# A nanobody against L-rhamnose mutarotase

The target was L-rhamnose mutarotase from Staphylococcaceae: MNKIANVMYVKKGCYEEYKKRHDLIWPEMKEMLKNHGVSNYHIYLNEKNGELFTVLDIENQSLYSEIANHKICQEWWDYMADIMYVNSDNSPKYQLLKEVFFLE

The starting nanobody, numbered sequentially along its chain, was: QVQLVESGGGLVQAEGSLRLSCLVSGDLFSDATLGWYRQAPGKQREFVARISVLGTIEYADSVRGRFTISKDNSKKTLYLQMGSLQPEDTAVYYCRLLAGGSYWGQGTQVTVSS

The predicted pose of the binder on its target:
Amino acid sequence: MNKIANVMYVKKGCYEEYKKRHDLIWPEMKEMLKNHGVSNYHIYLNEKNGELFTVLDIENQSLYSEIANHKICQEWWDYMADIMYVNSDNSPKYQLLKEVFFLE
Amino acid sequence: QVQLVESGGGLVQAEGSLRLSCLVSGDLFSDATLGWYRQAPGKQREFVARISVLGTIEYADSVRGRFTISKDNSKKTLYLQMGSLQPEDTAVYYCRLLAGGSYWGQGTQVTVSS
């Protein structure tokens, strides 16, 4: 298991809507994530500026990289795009974060 | 259960207009991203237009300026006003709803003759 962390961005005024949509995450989206080796997926919001810090476990990078090409992921991006900062294909703008400490 | 029923398709001459409707049953309409897609014979289904949950509108480049998407929340109906129609617009047009999942209508045929 590898750990990934990144930051994404939700638009100001959309914080409650972001939480609502994830509380009602589509069953097919959840299943797709699990089938691609994702577990322990946490998203933390900095309410001062809309930063969404994600931390998750992945089985391997190759399987994780396939998620972006999955139909349900792209449909989820289309759904979420009105409340997030996104690229031209509606994928979330993100920055991969470097791990600087781990304590067992 | 969500059902999407398209109507308003038909045969029209080039440069003509049609208005498509999509009636949505169930309670998801106002919390949904709603859109139109189309599939011409022998081609993949392609995006046409969408209205997001918060009202942001997007069009495919091929229809921008000719088509107008709109909705009526009280009637739970999505619309596509299609103007300046060309034979290349001939396709089955599908209504789509994104909320709680991804849902499709059965489609309505639009045929544009020269």
């Amino acid at each position: 298991m590898n750990k990934i962390a990144n930051v994404m961005y939700v638009k100001k005024g959309c914080y409650e809507e972001y939480k609502k949509r994830h509380d009602l995450i589509w069953p097919e989206m959840k299943e797709m994530l699990k089938n691609h080796g994702v577990s322990n997926y946490h998203i933390y919001l900095n309410e001062k500026n809309g930063e969404l810090f994600t931390v998750l476990d992945i089985e391997n990078q190759s399987l994780y990289s396939e998620i972006a090409n999955h139909k349900i992921c792209q449909e989820w991006w289309d759904y979420m795009a009105d409340i997030m900062y996104v690229n031209s294909d509606n994928s979330p703008k993100y920055q991969l974060l470097k791990e600087v400490f781990f304590l067992e | 259960q969500v059902q999407l029923v398209e109507s308003g398709g038909g045969l029209v001459q080039a440069e003509g207009s049609l208005r498509l409707s999509c009636l949505v049953s169930g309670d998801l309409f106002s919390d949904a991203t709603l859109g139109w897609y189309r599939q011409a014979p022998g081609k993949q289904r392609e995006f046409v237009a969408r209205i997001s949950v918060l009202g942001t509108i997007e069009y495919a480049d091929s229809v921008r300026g000719r088509f107008t998407i709109s909705k009526d929340n009280s009637k739970k109906t999505l619309y596509l006003q299609m103007g300046s129609l060309q034979p290349e617009d001939t396709a089955v047009y599908y209504c789509r709803l994104l909320a709680g999942g991804s849902y499709w209508g059965q489609g309505t045929q639009v045929t544009v003759s020269s």

All structures were computed, and changes in binding reflect a model's assessment of each predicted interface rather than measurements.

## Polar contacts of the three loops

The first candidate changed binder Asp31 to Ala in CDR1 and Ser52 to Ile in CDR2. Asp31 had formed a salt bridge with target Lys20, while Ser52 lay against target Asp82 and hydrogen-bonded to it. The pair was predicted to be harmful, leaving no reliable binding pose, and the starting design remained the baseline. Neither new side chain could make polar bonds, so either loss might have been responsible.

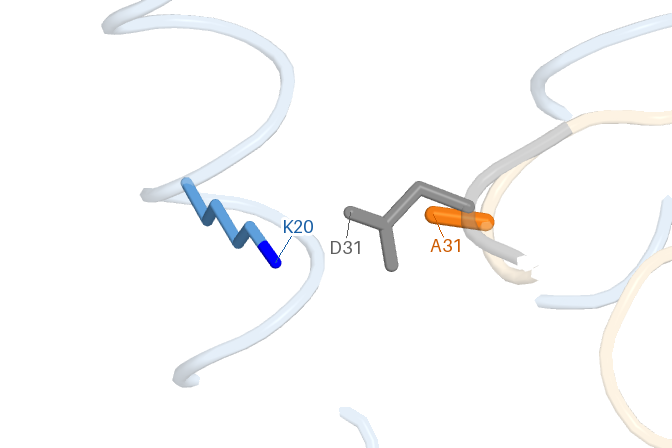
Asp31 to Ala near target Lys20, overlaid on the baseline pose, with the old side chain gray, the new one orange and target residues blue. Here and below, any dashes link polar atoms that lie close in one sampled model; the discussion ignores those that don't recur across predictions.

In CDR3, the next candidate changed Leu98 to Ile and Ser102 to Asp. The leucine had rested on target Trp26 and Tyr79, and the serine had hydrogen-bonded to target Glu75. These edits were predicted to be harmful and were dropped. The complex could not be modelled with confidence, possibly because Asp102 brought a negative charge close to Glu75.

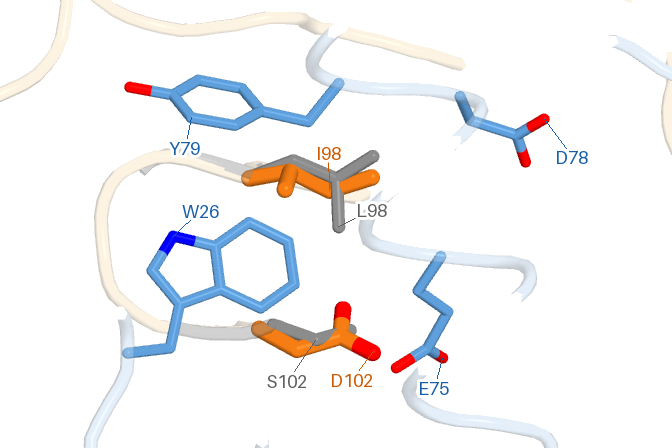
Leu98 to Ile and Ser102 to Asp, overlaid on the baseline pose, with target Trp26, Glu75, Asp78 and Tyr79.

## Around target Trp26 and Tyr79

Binder Ala99, which only grazed target Trp26 and Tyr79, was changed to Phe. The edit was predicted to be helpful, and this candidate became the baseline. The new ring packed against both aromatic residues, probably covering surface that a methyl group could not reach. Binder Leu54 also gained contact with target Glu17, and Leu98 with target Glu75 and Asp78. The gains apparently outweighed losing the salt bridges of binder Asp31 and Arg50 and the packing of Val53 on target Arg21.

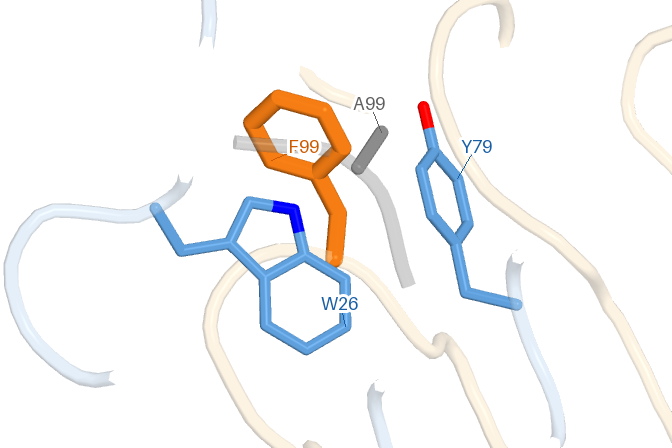
Ala99 to Phe beside target Trp26 and Tyr79.

Next came binder Asp31 to Pro and Val53 to Thr. By then Asp31 merely brushed target Tyr79, against which Val53 packed. The combination was predicted to be helpful and was carried forward. The backbone of Pro31 hydrogen-bonded to Tyr79, Thr53 hydrogen-bonded to target Arg21, and binder Thr56 settled against target Asp82. Threonine offered a hydroxyl in a valine-like shape, and proline may have steadied CDR1, but their contributions could not be separated.

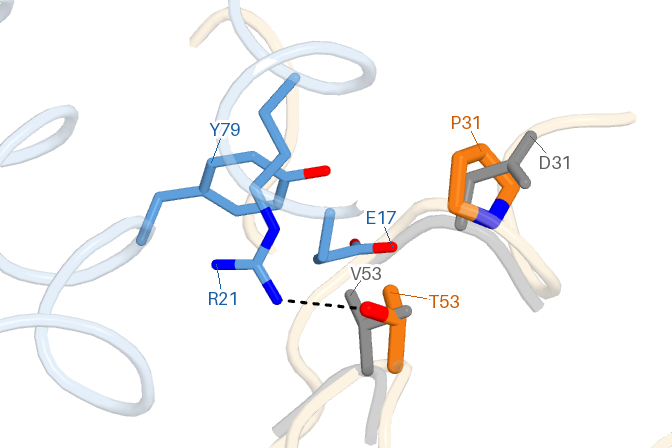
Val53 to Thr and Asp31 to Pro with target Glu17, Arg21 and Tyr79.

Another candidate changed binder Ala32 to Trp and Leu98 to Phe. Ala32 had scarcely reached target Tyr79, whereas Leu98 sat among target Trp26, Glu75, Asp78 and Tyr79. Predicted to be very harmful, the edits were discarded. No dependable pose emerged, perhaps because one or both rings were too large for the space near Tyr79.

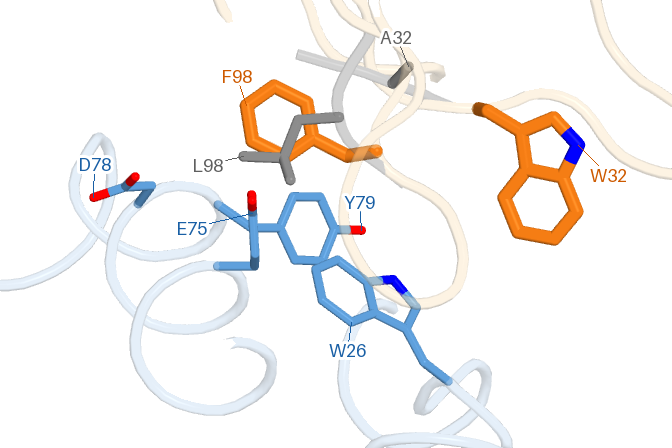
Leu98 to Phe and Ala32 to Trp with target Trp26, Glu75, Asp78 and Tyr79.

Leu98 to Ile was then paired with Thr56 to Pro in CDR2. The leucine had the same four neighbours, and the threonine leaned on target Asp82. This pairing was predicted to be strongly harmful, so the baseline stood. The binder's placement became uncertain. Proline lacks a backbone NH and restricts the chain's geometry, which may have distorted CDR2, although the edit was not tested alone.

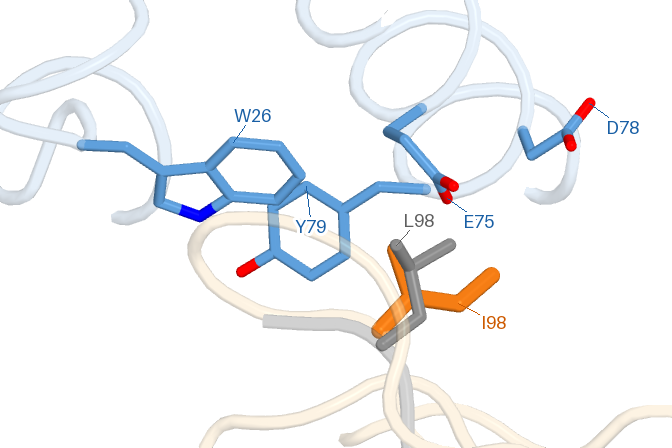
Leu98 to Ile among target Trp26, Glu75, Asp78 and Tyr79.

## CDR3 near target Glu28 and Glu75

Binder Gly100, in only slight contact with target Trp26, Glu28 and Ile72, was changed to Arg. This edit was predicted to be helpful and entered the baseline. The arginine lay along target Trp26, Pro27 and Glu28 and formed a salt bridge with Glu28, although binder Pro31 lost its backbone hydrogen bond. A long side chain with a positive tip seemed well suited to a ring-lined surface ending in an acid.

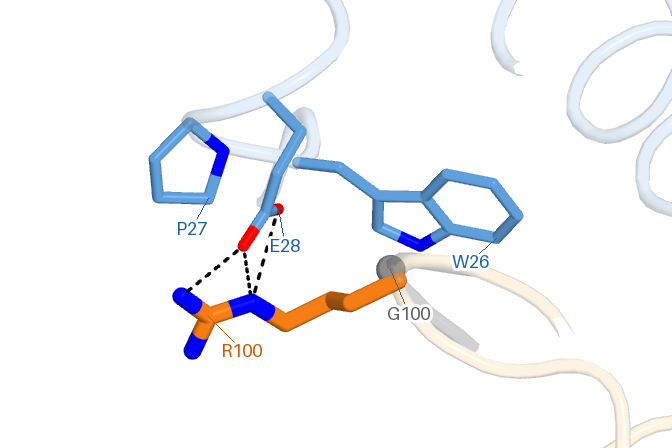
Gly100 to Arg beside target Trp26, Pro27 and Glu28.

The following candidate changed Arg100 to Lys and Gly101 to Ser. The arginine held the contacts just described, while the glycine lightly touched target Trp26, Ile72 and Glu75. Together the edits were predicted to be very harmful, and neither was kept. No convincing pose remained, even though lysine preserved the charge. The loop may have needed arginine's flat guanidinium group, glycine's small size and flexibility, or both.

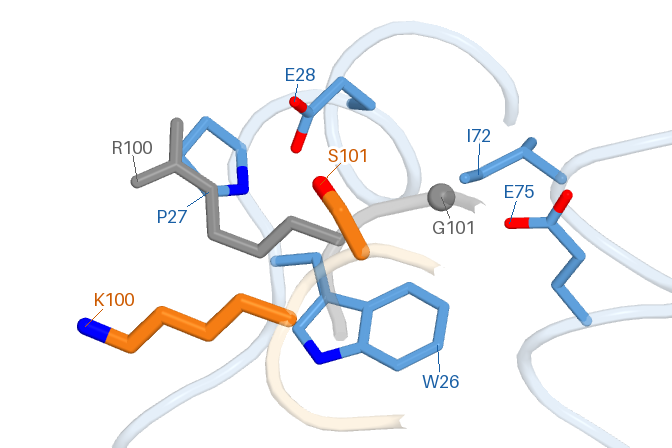
Arg100 to Lys and Gly101 to Ser with target Trp26, Pro27, Glu28, Ile72 and Glu75.

At the base of CDR3, Arg96 to His was combined with Ser102 to Tyr. In this baseline Arg96 formed a salt bridge with target Asp78, and Ser102 hydrogen-bonded to target Glu75 through both backbone and side chain. The candidate was set aside, its edits predicted to be severely harmful. It had no trustworthy pose. Histidine, shorter and mostly neutral, was probably a poor partner for the acid, and tyrosine may have crowded Glu75.

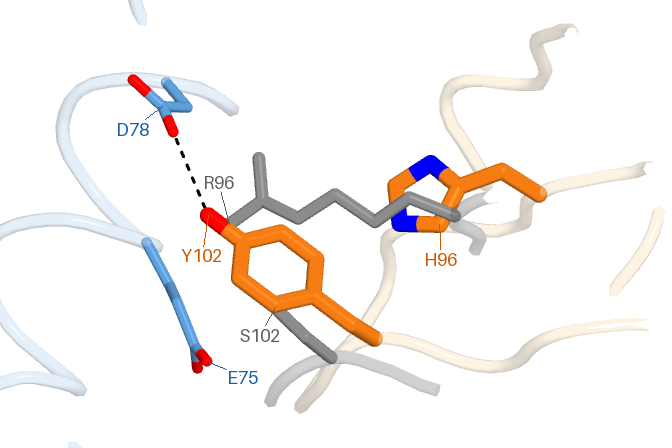
Ser102 to Tyr and Arg96 to His near target Glu75 and Asp78.

A single edit, Arg100 to Thr, replaced the binder side chain that spanned target Trp26, Pro27 and Glu28. It was predicted to be very harmful, and arginine stayed. The model found no secure arrangement for the complex. Threonine lacked both reach and charge, but that was probably not the whole explanation, since the earlier glycine design had bound in the model without either.

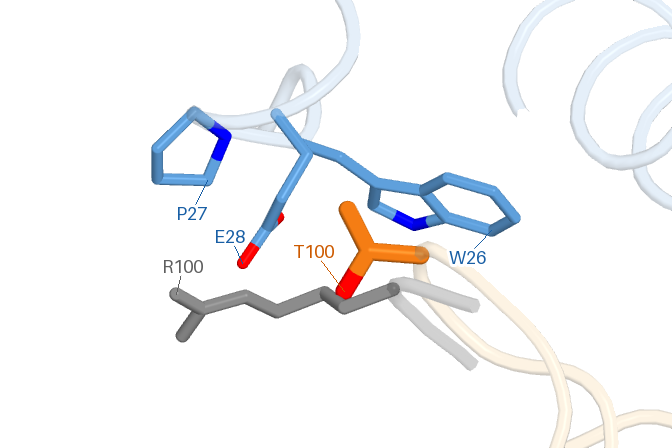
Arg100 to Thr, overlaid on the baseline pose, with target Trp26, Pro27 and Glu28.

## Contacts with target Asp82 and Glu28

Binder Thr56, which rested on target Asp82, was changed to Val. The swap was predicted to be harmless but brought no clear gain, so the baseline kept threonine. Valine packed against Asp82 as well, suggesting that this position depended more on a compact, branched shape than on a hydroxyl.

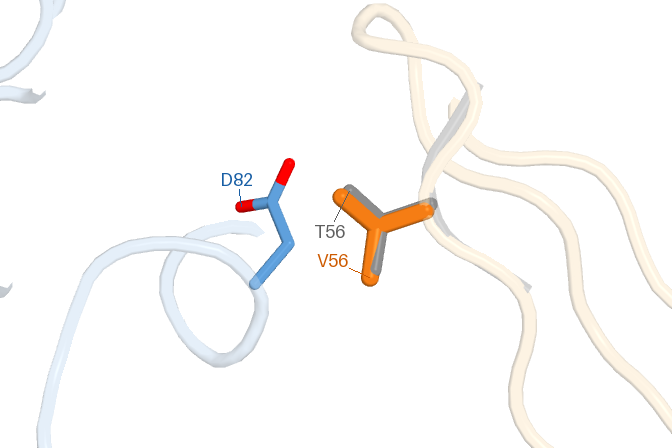
Thr56 to Val against target Asp82.

Binder Thr56 to Asp was then tried with Arg100 to His, altering the residue against target Asp82 and the one bridged to target Glu28. The two were predicted to be highly harmful and were rejected. The pose could no longer be established. Asp56 may have repelled Asp82, and histidine was unlikely to reproduce arginine's salt bridge.

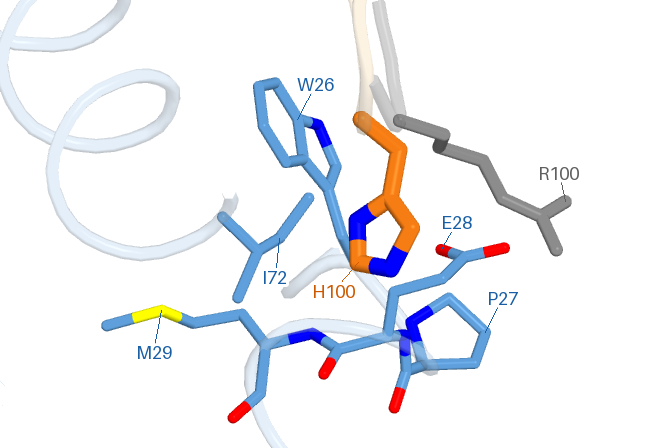
Arg100 to His, overlaid on the baseline pose, with target Trp26, Pro27, Glu28, Met29 and Ile72.

## Along the target helix from Lys71 to Tyr79

The next candidate changed Thr33 to Leu in CDR1 and Leu98 to Ile in CDR3. Thr33 had hardly touched target Tyr79, while Leu98 contacted target Trp26, Glu75, Asp78 and Tyr79. These edits were predicted to be helpful, and both joined the baseline. Ile98 kept only Trp26 and Glu75, while Leu33 packed on Asp78 and Tyr79, so the two appeared to share the surface. Binder Pro31 regained its bond to Tyr79, Arg96 switched its salt bridge from Asp78 to Glu75, and Ser102 lost its backbone bond. The earlier setbacks with Ile98 may therefore have come from its partner edits or its different surroundings.

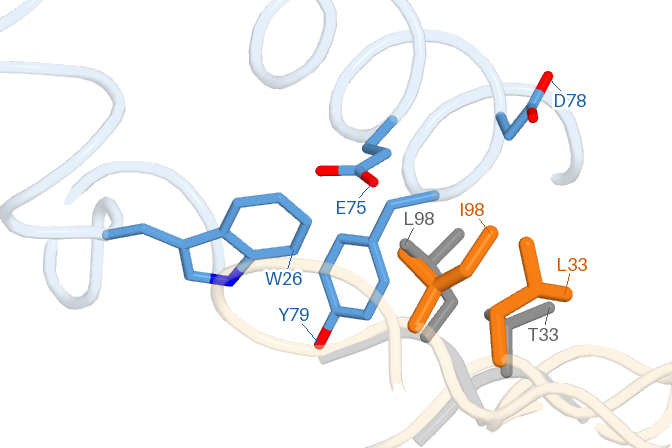
Leu98 to Ile and Thr33 to Leu with target Trp26, Glu75, Asp78 and Tyr79.

Binder Ser102, still hydrogen-bonded to target Glu75 through its side chain, was changed to Met. On its own, this was predicted to be very harmful, and serine was retained. Methionine packed against Glu75 without the hydrogen bond. Two salt bridges also disappeared, from binder Arg96 to Glu75 and from binder Arg50 to target Asp78, the latter having re-formed in the baseline. The small hydroxyl side chain probably helped hold this polar network in place.

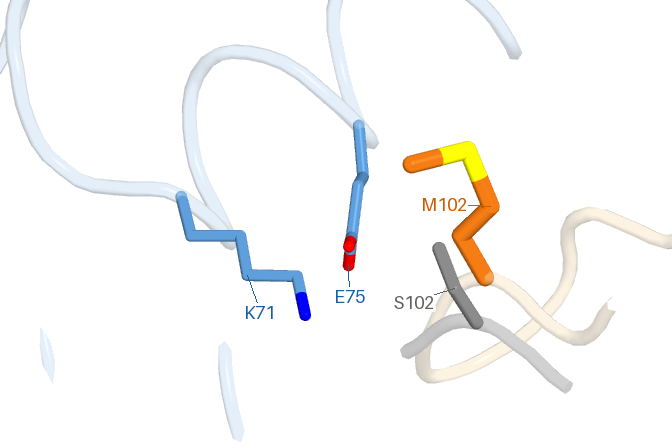
Ser102 to Met near target Lys71 and Glu75.

Binder Leu33 to Ile was combined with Arg50 to His. Leu33 had covered target Asp78 and Tyr79, and Arg50, in CDR2, had paired with the charge of Asp78. The edits were predicted to be strongly harmful and went no further. No credible pose was obtained. Histidine probably could not maintain the salt bridge, and isoleucine, branching nearer the backbone, may have fitted less well.

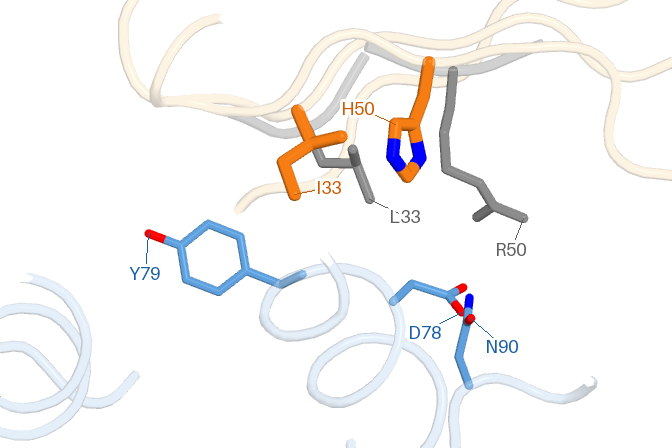
Leu33 to Ile and Arg50 to His with target Asp78, Tyr79 and Asn90.

Another candidate changed binder Ala32 to Gly and Ser102 to Ala, trimming a residue that skimmed target Tyr79 and the hydrogen-bond partner of target Glu75. Predicted to be very harmful, the pair left the baseline unchanged. Gly32 made no consistent contact, and Ala102 only brushed Glu75. Binder Arg96 moved from Glu75 to target Asp78, and Phe99 lost its packing on target Trp26. The missing hydroxyl was again a plausible cause, though glycine might also have loosened CDR1.

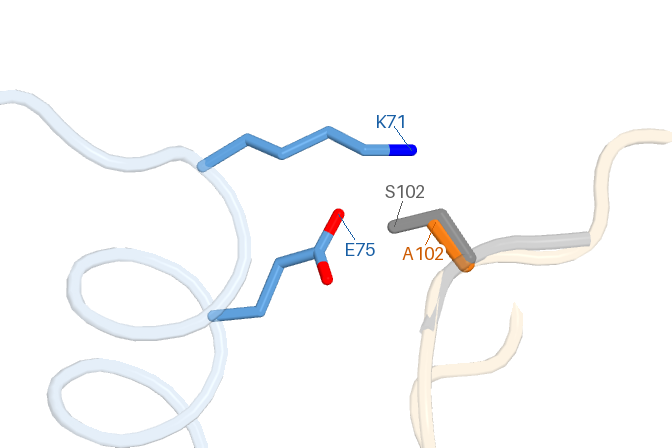
Ser102 to Ala near target Lys71 and Glu75.

Binder Gly101, which lay at the fringe of target Trp26, Ile72 and Glu75, was changed to Thr. This edit was predicted to be severely harmful and was not adopted. It left no well-defined pose. Glycine's faint contacts did not account for so large an effect, which suggested a lack of room or a loop shape that required glycine. The same could have affected the earlier Ser101 candidate.

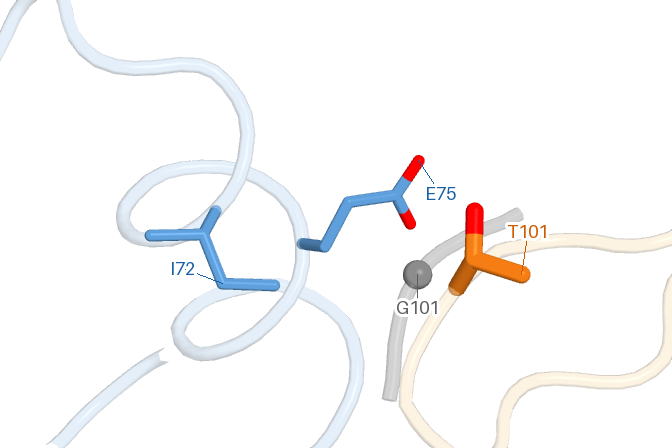
Gly101 to Thr near target Ile72 and Glu75.

## What the target wants from a binder

The best design carried Pro31, Leu33, Thr53, Ile98, Phe99 and Arg100. It had a confidently modelled interface and was predicted to bind far better than the starting nanobody.

Its sequence was: QVQLVESGGGLVQAEGSLRLSCLVSGDLFSPALLGWYRQAPGKQREFVARISTLGTIEYADSVRGRFTISKDNSKKTLYLQMGSLQPEDTAVYYCRLIFRGSYWGQGTQVTVSS

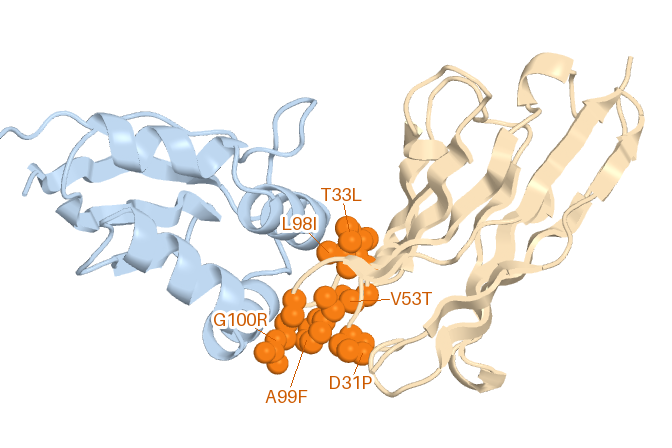
The whole final complex, with the target pale blue, the binder pale orange and side chains that differ from the start shown as orange spheres.

The predictions favored a hydrophobic centre over target Trp26 and Tyr79, built from an aromatic ring at binder position 99 and aliphatic side chains at 33 and 98. Around it they favored arginines at binder positions 50, 96 and 100, facing target Asp78, Glu75 and Glu28 respectively. Small hydroxyl side chains at 52, 53 and 102 supplied hydrogen bonds to target Asp82, Arg21 and Glu75. The backbone of binder Pro31 bonded to Tyr79, Leu54 packed on target Glu17, and either Thr or Val at 56 suited Asp82.

The clearest edits to avoid, each tested alone, were Arg100 to Thr, Gly101 to Thr and Ser102 to Met. On the weaker evidence of paired edits, the predictions also disfavored acids facing the target's acids, histidine in place of the arginines, large rings at 32 and 98, and proline at 56.